Student: The target is phosphoribosyl-ATP pyrophosphatase from Myxococcia: MNRNMEILDRLYEIITARRDERPSGSYVVSLLDGGWDEMAAKVREEAEEVAQAARDEGDDALAHEVADLLFHVWVMMVSRGVPPSAVFAKLEERFGVGGLEEKASRTGEPSQARGQSRSD

The starting nanobody is: EVQLLESGGGEVQPGGSLRLSCAASGFTLVFSAMSWYRQAPGKQREWVSTITVDGSTNYAESVKGRFTISRDNAKNTLYLQMSSLRAEDTAVYYCAKLRMVSWFGTDVGGPSYWGQGTLVTVKP

The predicted pose of the binder on its target:
Amino acid sequence: MNRNMEILDRLYEIITARRDERPSGSYVVSLLDGGWDEMAAKVREEAEEVAQAARDEGDDALAHEVADLLFHVWVMMVSRGVPPSAVFAKLEERFGVGGLEEKASRTGEPSQARGQSRSD
Amino acid sequence: EVQLLESGGGEVQPGGSLRLSCAASGFTLVFSAMSWYRQAPGKQREWVSTITVDGSTNYAESVKGRFTISRDNAKNTLYLQMSSLRAEDTAVYYCAKLRMVSWFGTDVGGPSYWGQGTLVTVKP
Repeated sequence: MNRNMEILDRLYEIITARRDERPSGSYVVSLLDGGWDEMAAKVREEAEEVAQAARDEGDDALAHEVADLLFHVWVMMVSRGVPPSAVFAKLEERFGVGGLEEKASRTGEPSQARGQSRSD
Repeated sequence: EVQLLESGGGEVQPGGSLRLSCAASGFTLVFSAMSWYRQAPGKQREWVSTITVDGSTNYAESVKGRFTISRDNAKNTLYLQMSSLRAEDTAVYYCAKLRMVSWFGTDVGGPSYWGQGTLVTVKP
């Protein structure tokens, strides 16, 4: 259930370890040492590759480019010390609690049986 | 948009030298693994050399000791210095951007973007 969120936390932890340990030849270290302009340029490059893949390439290529974009965004987040949970919280704010409440409360419409959960 | 533009090909005598260039645009070359490939007439395209993001280089046995891959970050350009050229080095040479398949290791994927190629002819 939460294995996909665990992988994003794991990614953050691995990038953090590379930042702190600075192993020889580390790509993460090279991005960080490049500074904000180079990190931002790389994120923009990967975002363009996602758009290209979505338009002109297969599903596997799109997934590959989305993963690369996420990785490069995570490097910037590690650089700022912003954890993945802050991003997940922002996404949950957009969904509302449980993901279903916004639609019902927004319309005021009782088109179905009112409140299927005990918390309504 | 990713673009790769090779130059520097031409005719050369056996034992001679050439330097090939590959100007990259639409991406930062130093953050990508890059390769040279070549295709002789009537043959399949074959790998020649790779430079990885960390600067490590690898060569096909047929060119080891004679070819040197390098890059210039300021010019966003990949190079292949070829020396001791032989007739069997005659081919169209291609620059390739390799797909990233590892963020934390040295593995590289196959070519995802190619240049147009530049012809190297070593006279018999």

Tutor: Every structure and binding outcome here is computed rather than measured.

Student: Numbering sequentially along each chain, the first mutant has alanine in place of binder Val101 and asparagine in place of Phe104. What happens?

Tutor: Val101 grazes target His64, while Phe104, also in the CDR3 loop, nestles among target Leu11, Ile14, Ile15, Arg18, Val28 and Phe71. The pair is predicted to bind worse, with no reliable pose, so the start remains the baseline.

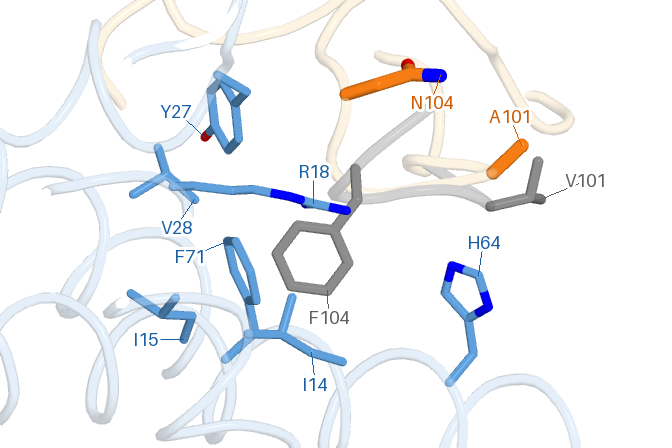
Alanine in place of Val101 and asparagine in place of Phe104 near target Ile14, His64 and Phe71, with old side chains gray, new ones orange and target residues blue. Throughout, dashed lines are the polar contacts of just the one model drawn; the discussion ignores those that don't recur across predictions.

Student: And asparagine in place of Phe104 alone?

Tutor: That is also expected to reduce affinity. No dependable structure emerges, but a small polar amide probably suits this largely hydrophobic pocket poorly.

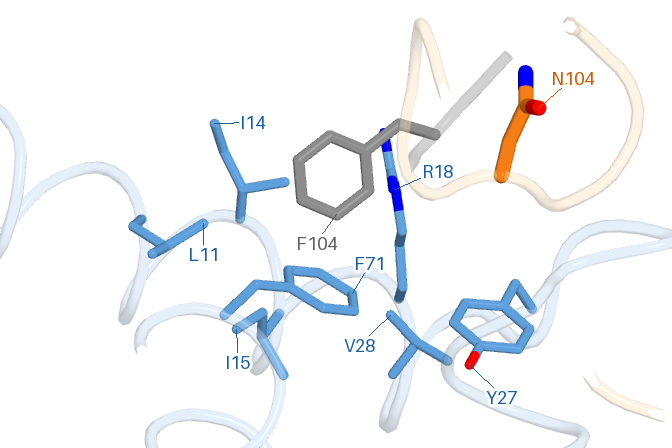
Asparagine in place of Phe104, near target Leu11, Ile14 and Phe71.

Student: What about isoleucine in place of Phe104, in that same pocket?

Tutor: It is predicted to bind worse, with its placement uncertain. Hydrophobicity alone seems insufficient.

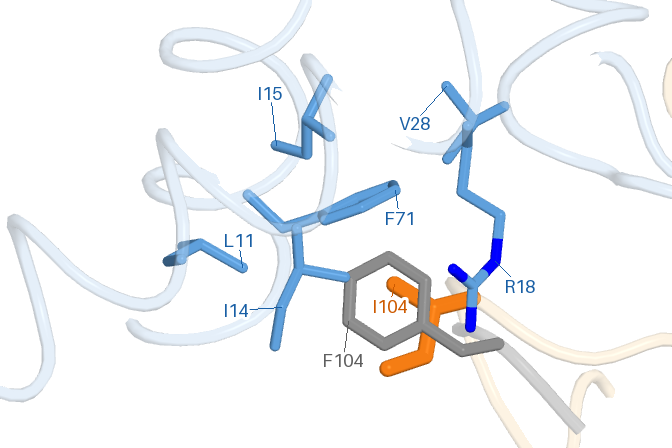
Isoleucine in place of Phe104, near target Ile15, Val28 and Phe71.

Student: Lysine in place of Asp54, with phenylalanine in place of Trp103?

Tutor: Asp54 in CDR2 touches target Gly25. Trp103 lies against target Leu11, Ala67 and Phe71 and hydrogen-bonds to Asp68. Together the substitutions are expected to reduce affinity, and the pose is unresolved. Phenylalanine cannot donate that hydrogen bond, though either change could be responsible.

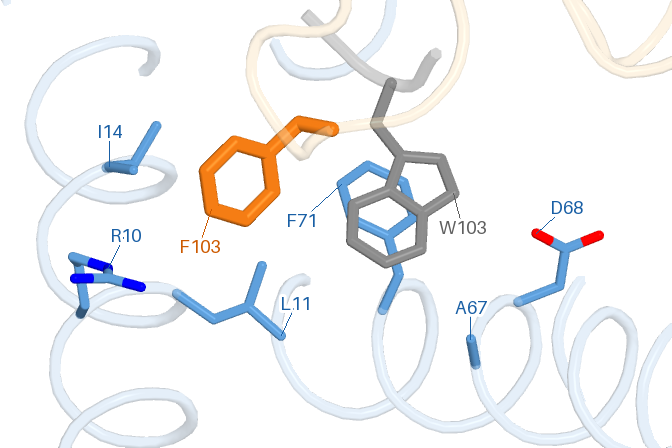
Phenylalanine in place of Trp103, near target Leu11, Asp68 and Phe71.

Student: Lysine in place of Arg99, which rests on target His64?

Tutor: Predicted binding is about the same, so the baseline stays. Lysine keeps the charge and the His64 contact, which may explain the tolerance. Elsewhere, binder Tyr113 gains a hydrogen bond to target Gln52.

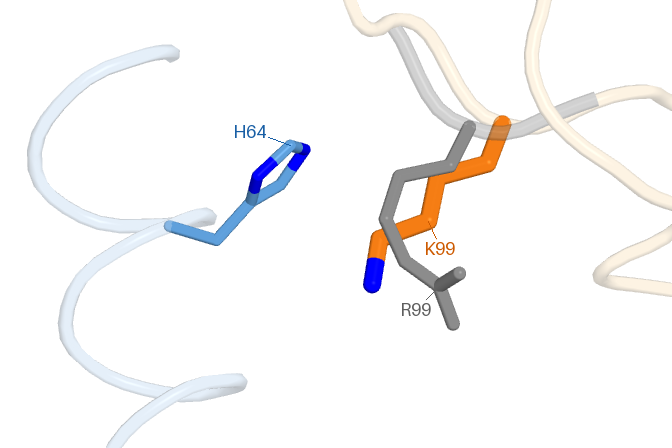
Lysine in place of Arg99, near target His64.

Student: How about serine in place of Met100?

Tutor: Met100 leans on target Tyr27, and its backbone hydrogen-bonds to target His64. This mutant is predicted to bind worse. There is no trustworthy pose, but serine may be too short to replace methionine's packing.

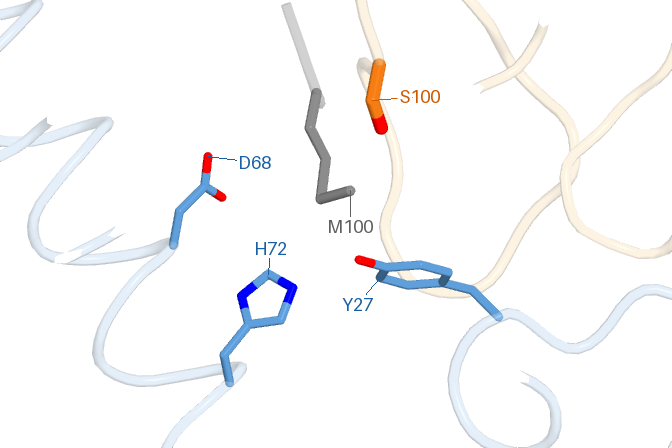
Serine in place of Met100, near target Tyr27, Asp68 and His72.

Student: Back in the hydrophobic pocket, leucine in place of Phe104?

Tutor: Leucine is expected to reduce affinity, again without a settled pose. Taken with isoleucine, it suggests that the pocket prefers a broad, flat ring.

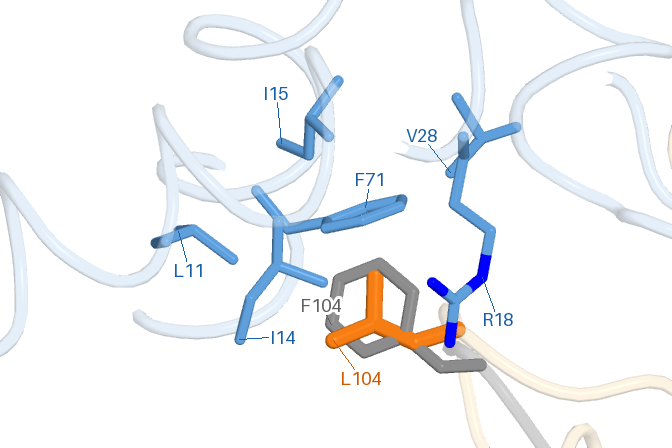
Leucine in place of Phe104, near target Ile14, Val28 and Phe71.

Student: In CDR1, leucine in place of Phe31?

Tutor: Phe31 contacts target Tyr27, Ser30, Leu31, Glu38 and Lys42. The mutant is predicted to bind better and becomes the baseline. Leucine keeps the first three contacts and leaves the charged pair, perhaps sparing them a nonpolar neighbor that offers no hydrogen bond.

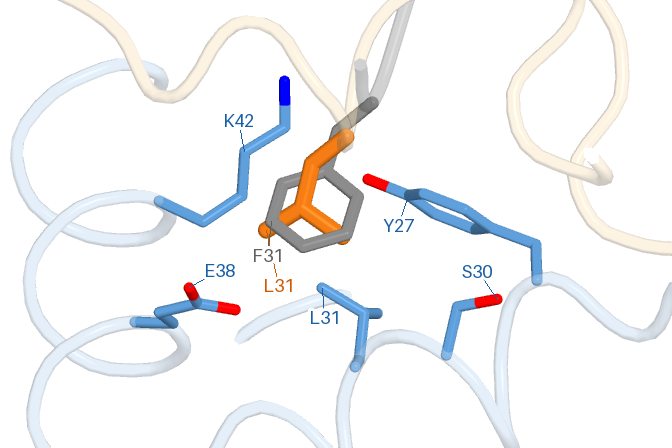
Leucine in place of Phe31, near target Tyr27, Glu38 and Lys42.

Student: Valine in place of Phe104, which in this baseline fills its pocket and also makes a backbone hydrogen bond to target Arg18?

Tutor: That is predicted to bind far worse, and cannot be placed with confidence. Valine probably leaves much of the pocket empty.

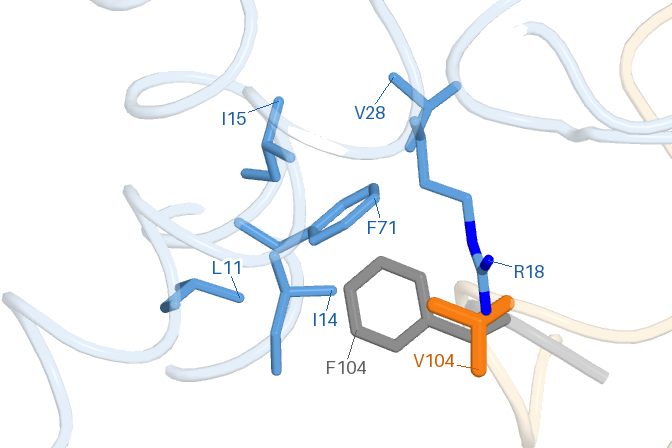
Valine in place of Phe104, near target Ile14, Arg18 and Phe71.

Student: Arginine in place of both Lys97 and Met100?

Tutor: Lys97 forms salt bridges with target Glu45 and Glu49, near Lys42, while Met100 now touches target Tyr27 and His72. Expected affinity is essentially unchanged, and neither substitution is kept. Arg97 preserves both bridges. Arg100 retains the Tyr27 packing and backbone bond to His64, and adds a hydrogen bond to Tyr27. However, it loses His72 and brings another positive charge near Lys42, so the effects may cancel.

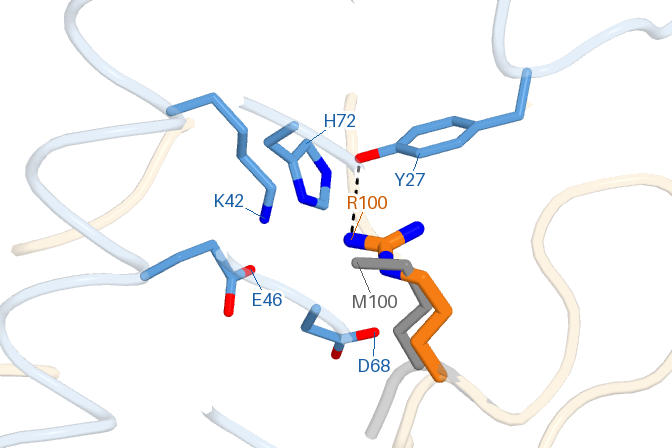
Arginine in place of Met100, near target Tyr27, Lys42 and His72.

Student: Leucine in place of Thr28, which only skims target Glu38, Ala41 and Glu45?

Tutor: This is expected to enhance affinity, and it joins the baseline. Leu28 settles against Glu38 and Ala41, probably because its longer side chain reaches helix surface that threonine hardly covers.

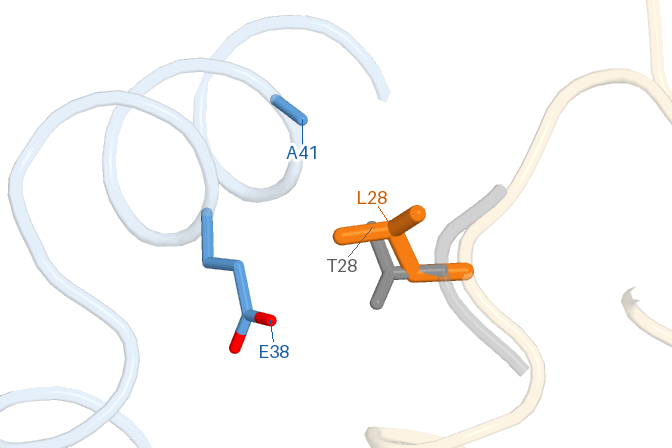
Leucine in place of Thr28, near target Glu38 and Ala41.

Student: Threonine in place of Arg99, which now pairs with target Glu65 as well as touching His64?

Tutor: The mutant is predicted to bind worse. Threonine makes no stable contact, binder Lys97 loses its bridge to Glu49, and Met100 loses His64 and His72. Since lysine is tolerated, a long, positive side chain may help position this loop.

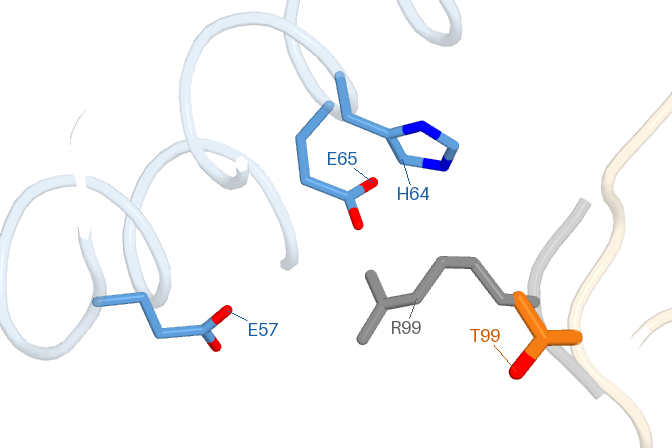
Threonine in place of Arg99, near target Glu57, His64 and Glu65.

Student: In CDR2, leucine in place of Val53, which sits against target Tyr27?

Tutor: It is expected to reduce affinity sharply. Leucine still touches Tyr27, but binder Asp54 loses target Gly25 and Arg99 loses its Glu65 bridge. The extra bulk may shift how the nanobody sits.

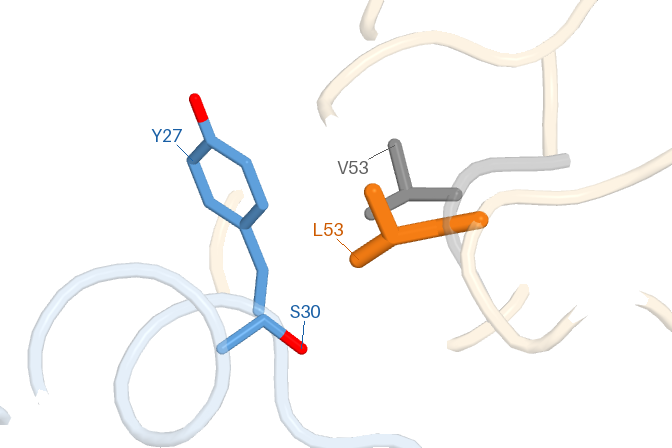
Leucine in place of Val53, near target Tyr27 and Ser30.

Student: Leucine in place of the binder's Phe27, which lies on target Glu45?

Tutor: Predicted binding is worse. The Glu45 contact persists and binder Leu31 reaches target Lys42, while Tyr113 loses its hydrogen bond to target Gln52. These contacts don't clearly explain the result.

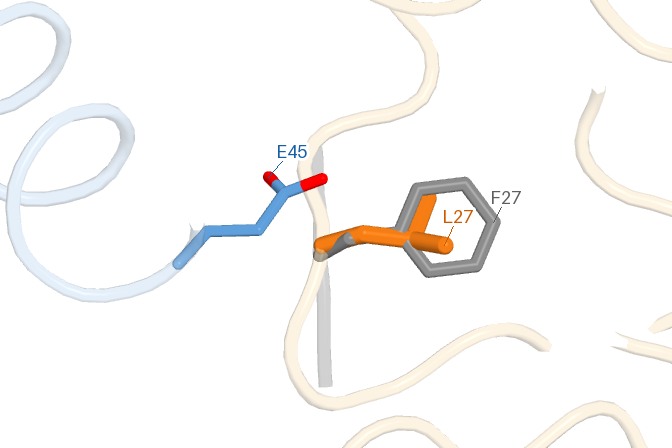
Leucine in place of Phe27, near target Glu45.

Student: Tryptophan in place of binder Leu31, with isoleucine in place of Ser32?

Tutor: The leucine meets target Tyr27, Ser30 and Leu31, and the serine just brushes target Lys42. This mutant is predicted to bind far worse, with no reliable pose. Crowding is plausible, but neither substitution is tested alone.

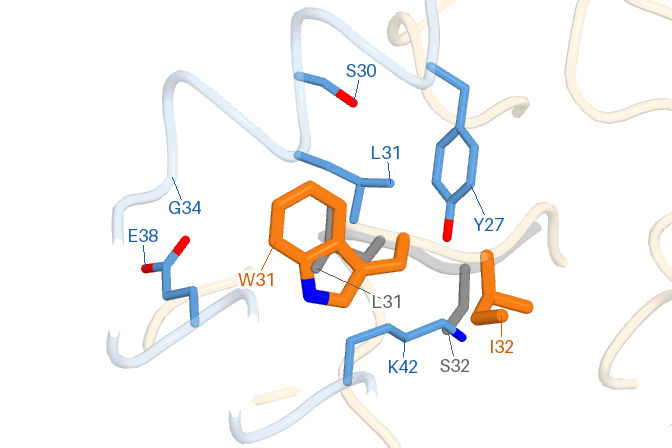
Tryptophan in place of binder Leu31 and isoleucine in place of Ser32, near target Tyr27, Glu38 and Lys42.

Student: Asparagine in place of Phe27, with isoleucine in place of Met100?

Tutor: Phe27 covers target Glu45, and Met100 contacts target Tyr27, His64 and His72. The combination is expected to reduce affinity greatly. Its structure is uncertain, though losing a ring and introducing a branched side chain could disturb packing at both sites.

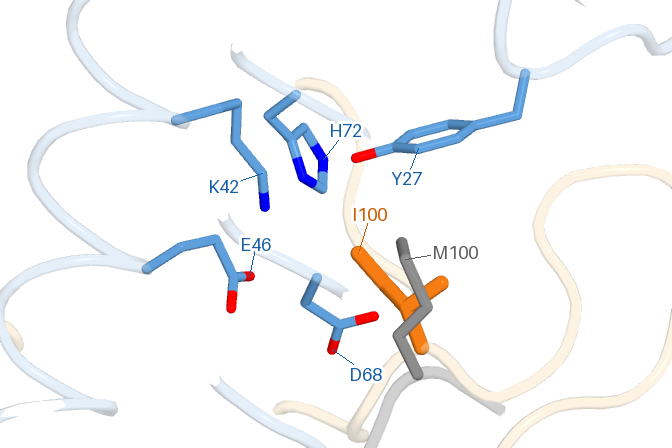
Isoleucine in place of Met100, near target Tyr27 and His72.

Student: Arginine in place of Val30, with tyrosine in place of binder Leu31?

Tutor: Val30 scarcely reaches target Glu38, and the leucine rests on target Tyr27, Ser30 and Leu31. The pair is predicted to bind better and becomes the baseline. Arg30 forms a salt bridge with Glu38. Tyr31 keeps leucine's contacts, adds Glu38 and Lys42, and hydrogen-bonds to Glu38 and the Ser30 backbone. Its hydroxyl may suit this polar edge as phenylalanine cannot, although neither substitution can be credited alone. Elsewhere, binder Asp54 leaves Gly25, and Lys97 no longer sits close to target Lys42.

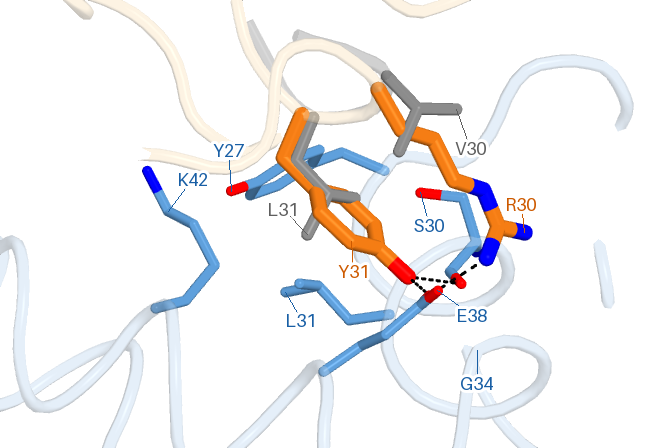
Arginine in place of Val30 and tyrosine in place of binder Leu31, near target Ser30, Glu38 and Lys42.

Student: Glutamate in place of Phe104, whose pocket includes target Arg18?

Tutor: It is predicted to bind far worse. Glutamate forms a salt bridge with Arg18 but gives up the hydrophobic contacts, and binder Met100 loses His72. Binder Arg99 gains a bridge to target Glu57 and Val101 settles on His64, yet these gains apparently cannot replace the buried ring.

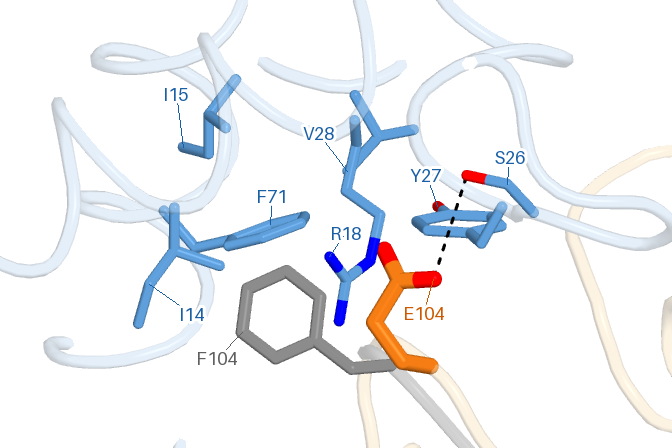
Glutamate in place of Phe104, near target Arg18, Val28 and Phe71.

Student: Which design comes out best overall?

Tutor: The one with leucine in place of Thr28, arginine in place of Val30 and tyrosine in place of Phe31. It is predicted to bind far better than the start, with moderate confidence in the modelled interface: EVQLLESGGGEVQPGGSLRLSCAASGFLLRYSAMSWYRQAPGKQREWVSTITVDGSTNYAESVKGRFTISRDNAKNTLYLQMSSLRAEDTAVYYCAKLRMVSWFGTDVGGPSYWGQGTLVTVKP

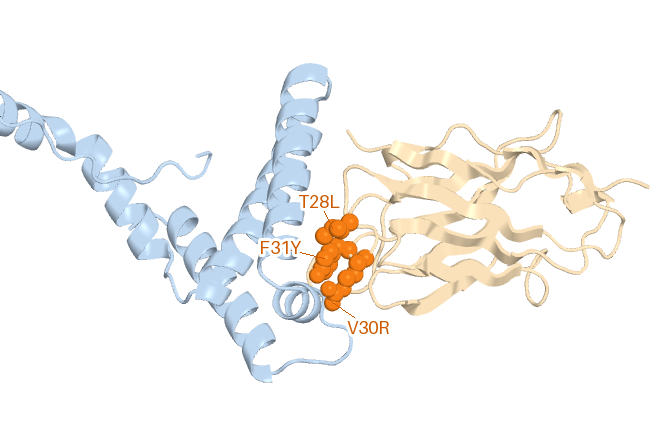
The final complex, with the target pale blue, the binder pale orange and side chains that differ from the start as orange spheres.

Student: So what does this target want from a binder?

Tutor: In CDR3, the predictions favor aromatic Phe104 in the hydrophobic pocket, beside Trp103 bonding to target Asp68. They also favor a positive charge at binder position 97 for target Glu45 and Glu49, arginine or lysine at 99, and a long side chain at 100. In CDR1, they favor Phe27's ring, leucine at 28, and Arg30 with Tyr31 around target Glu38. In CDR2, compact Val53 suits target Tyr27.

They argue against aliphatic, polar or acidic replacements at 104, short polar residues at 99 or 100, leucine at 27 or 53, and tryptophan at 31 combined with isoleucine at 32.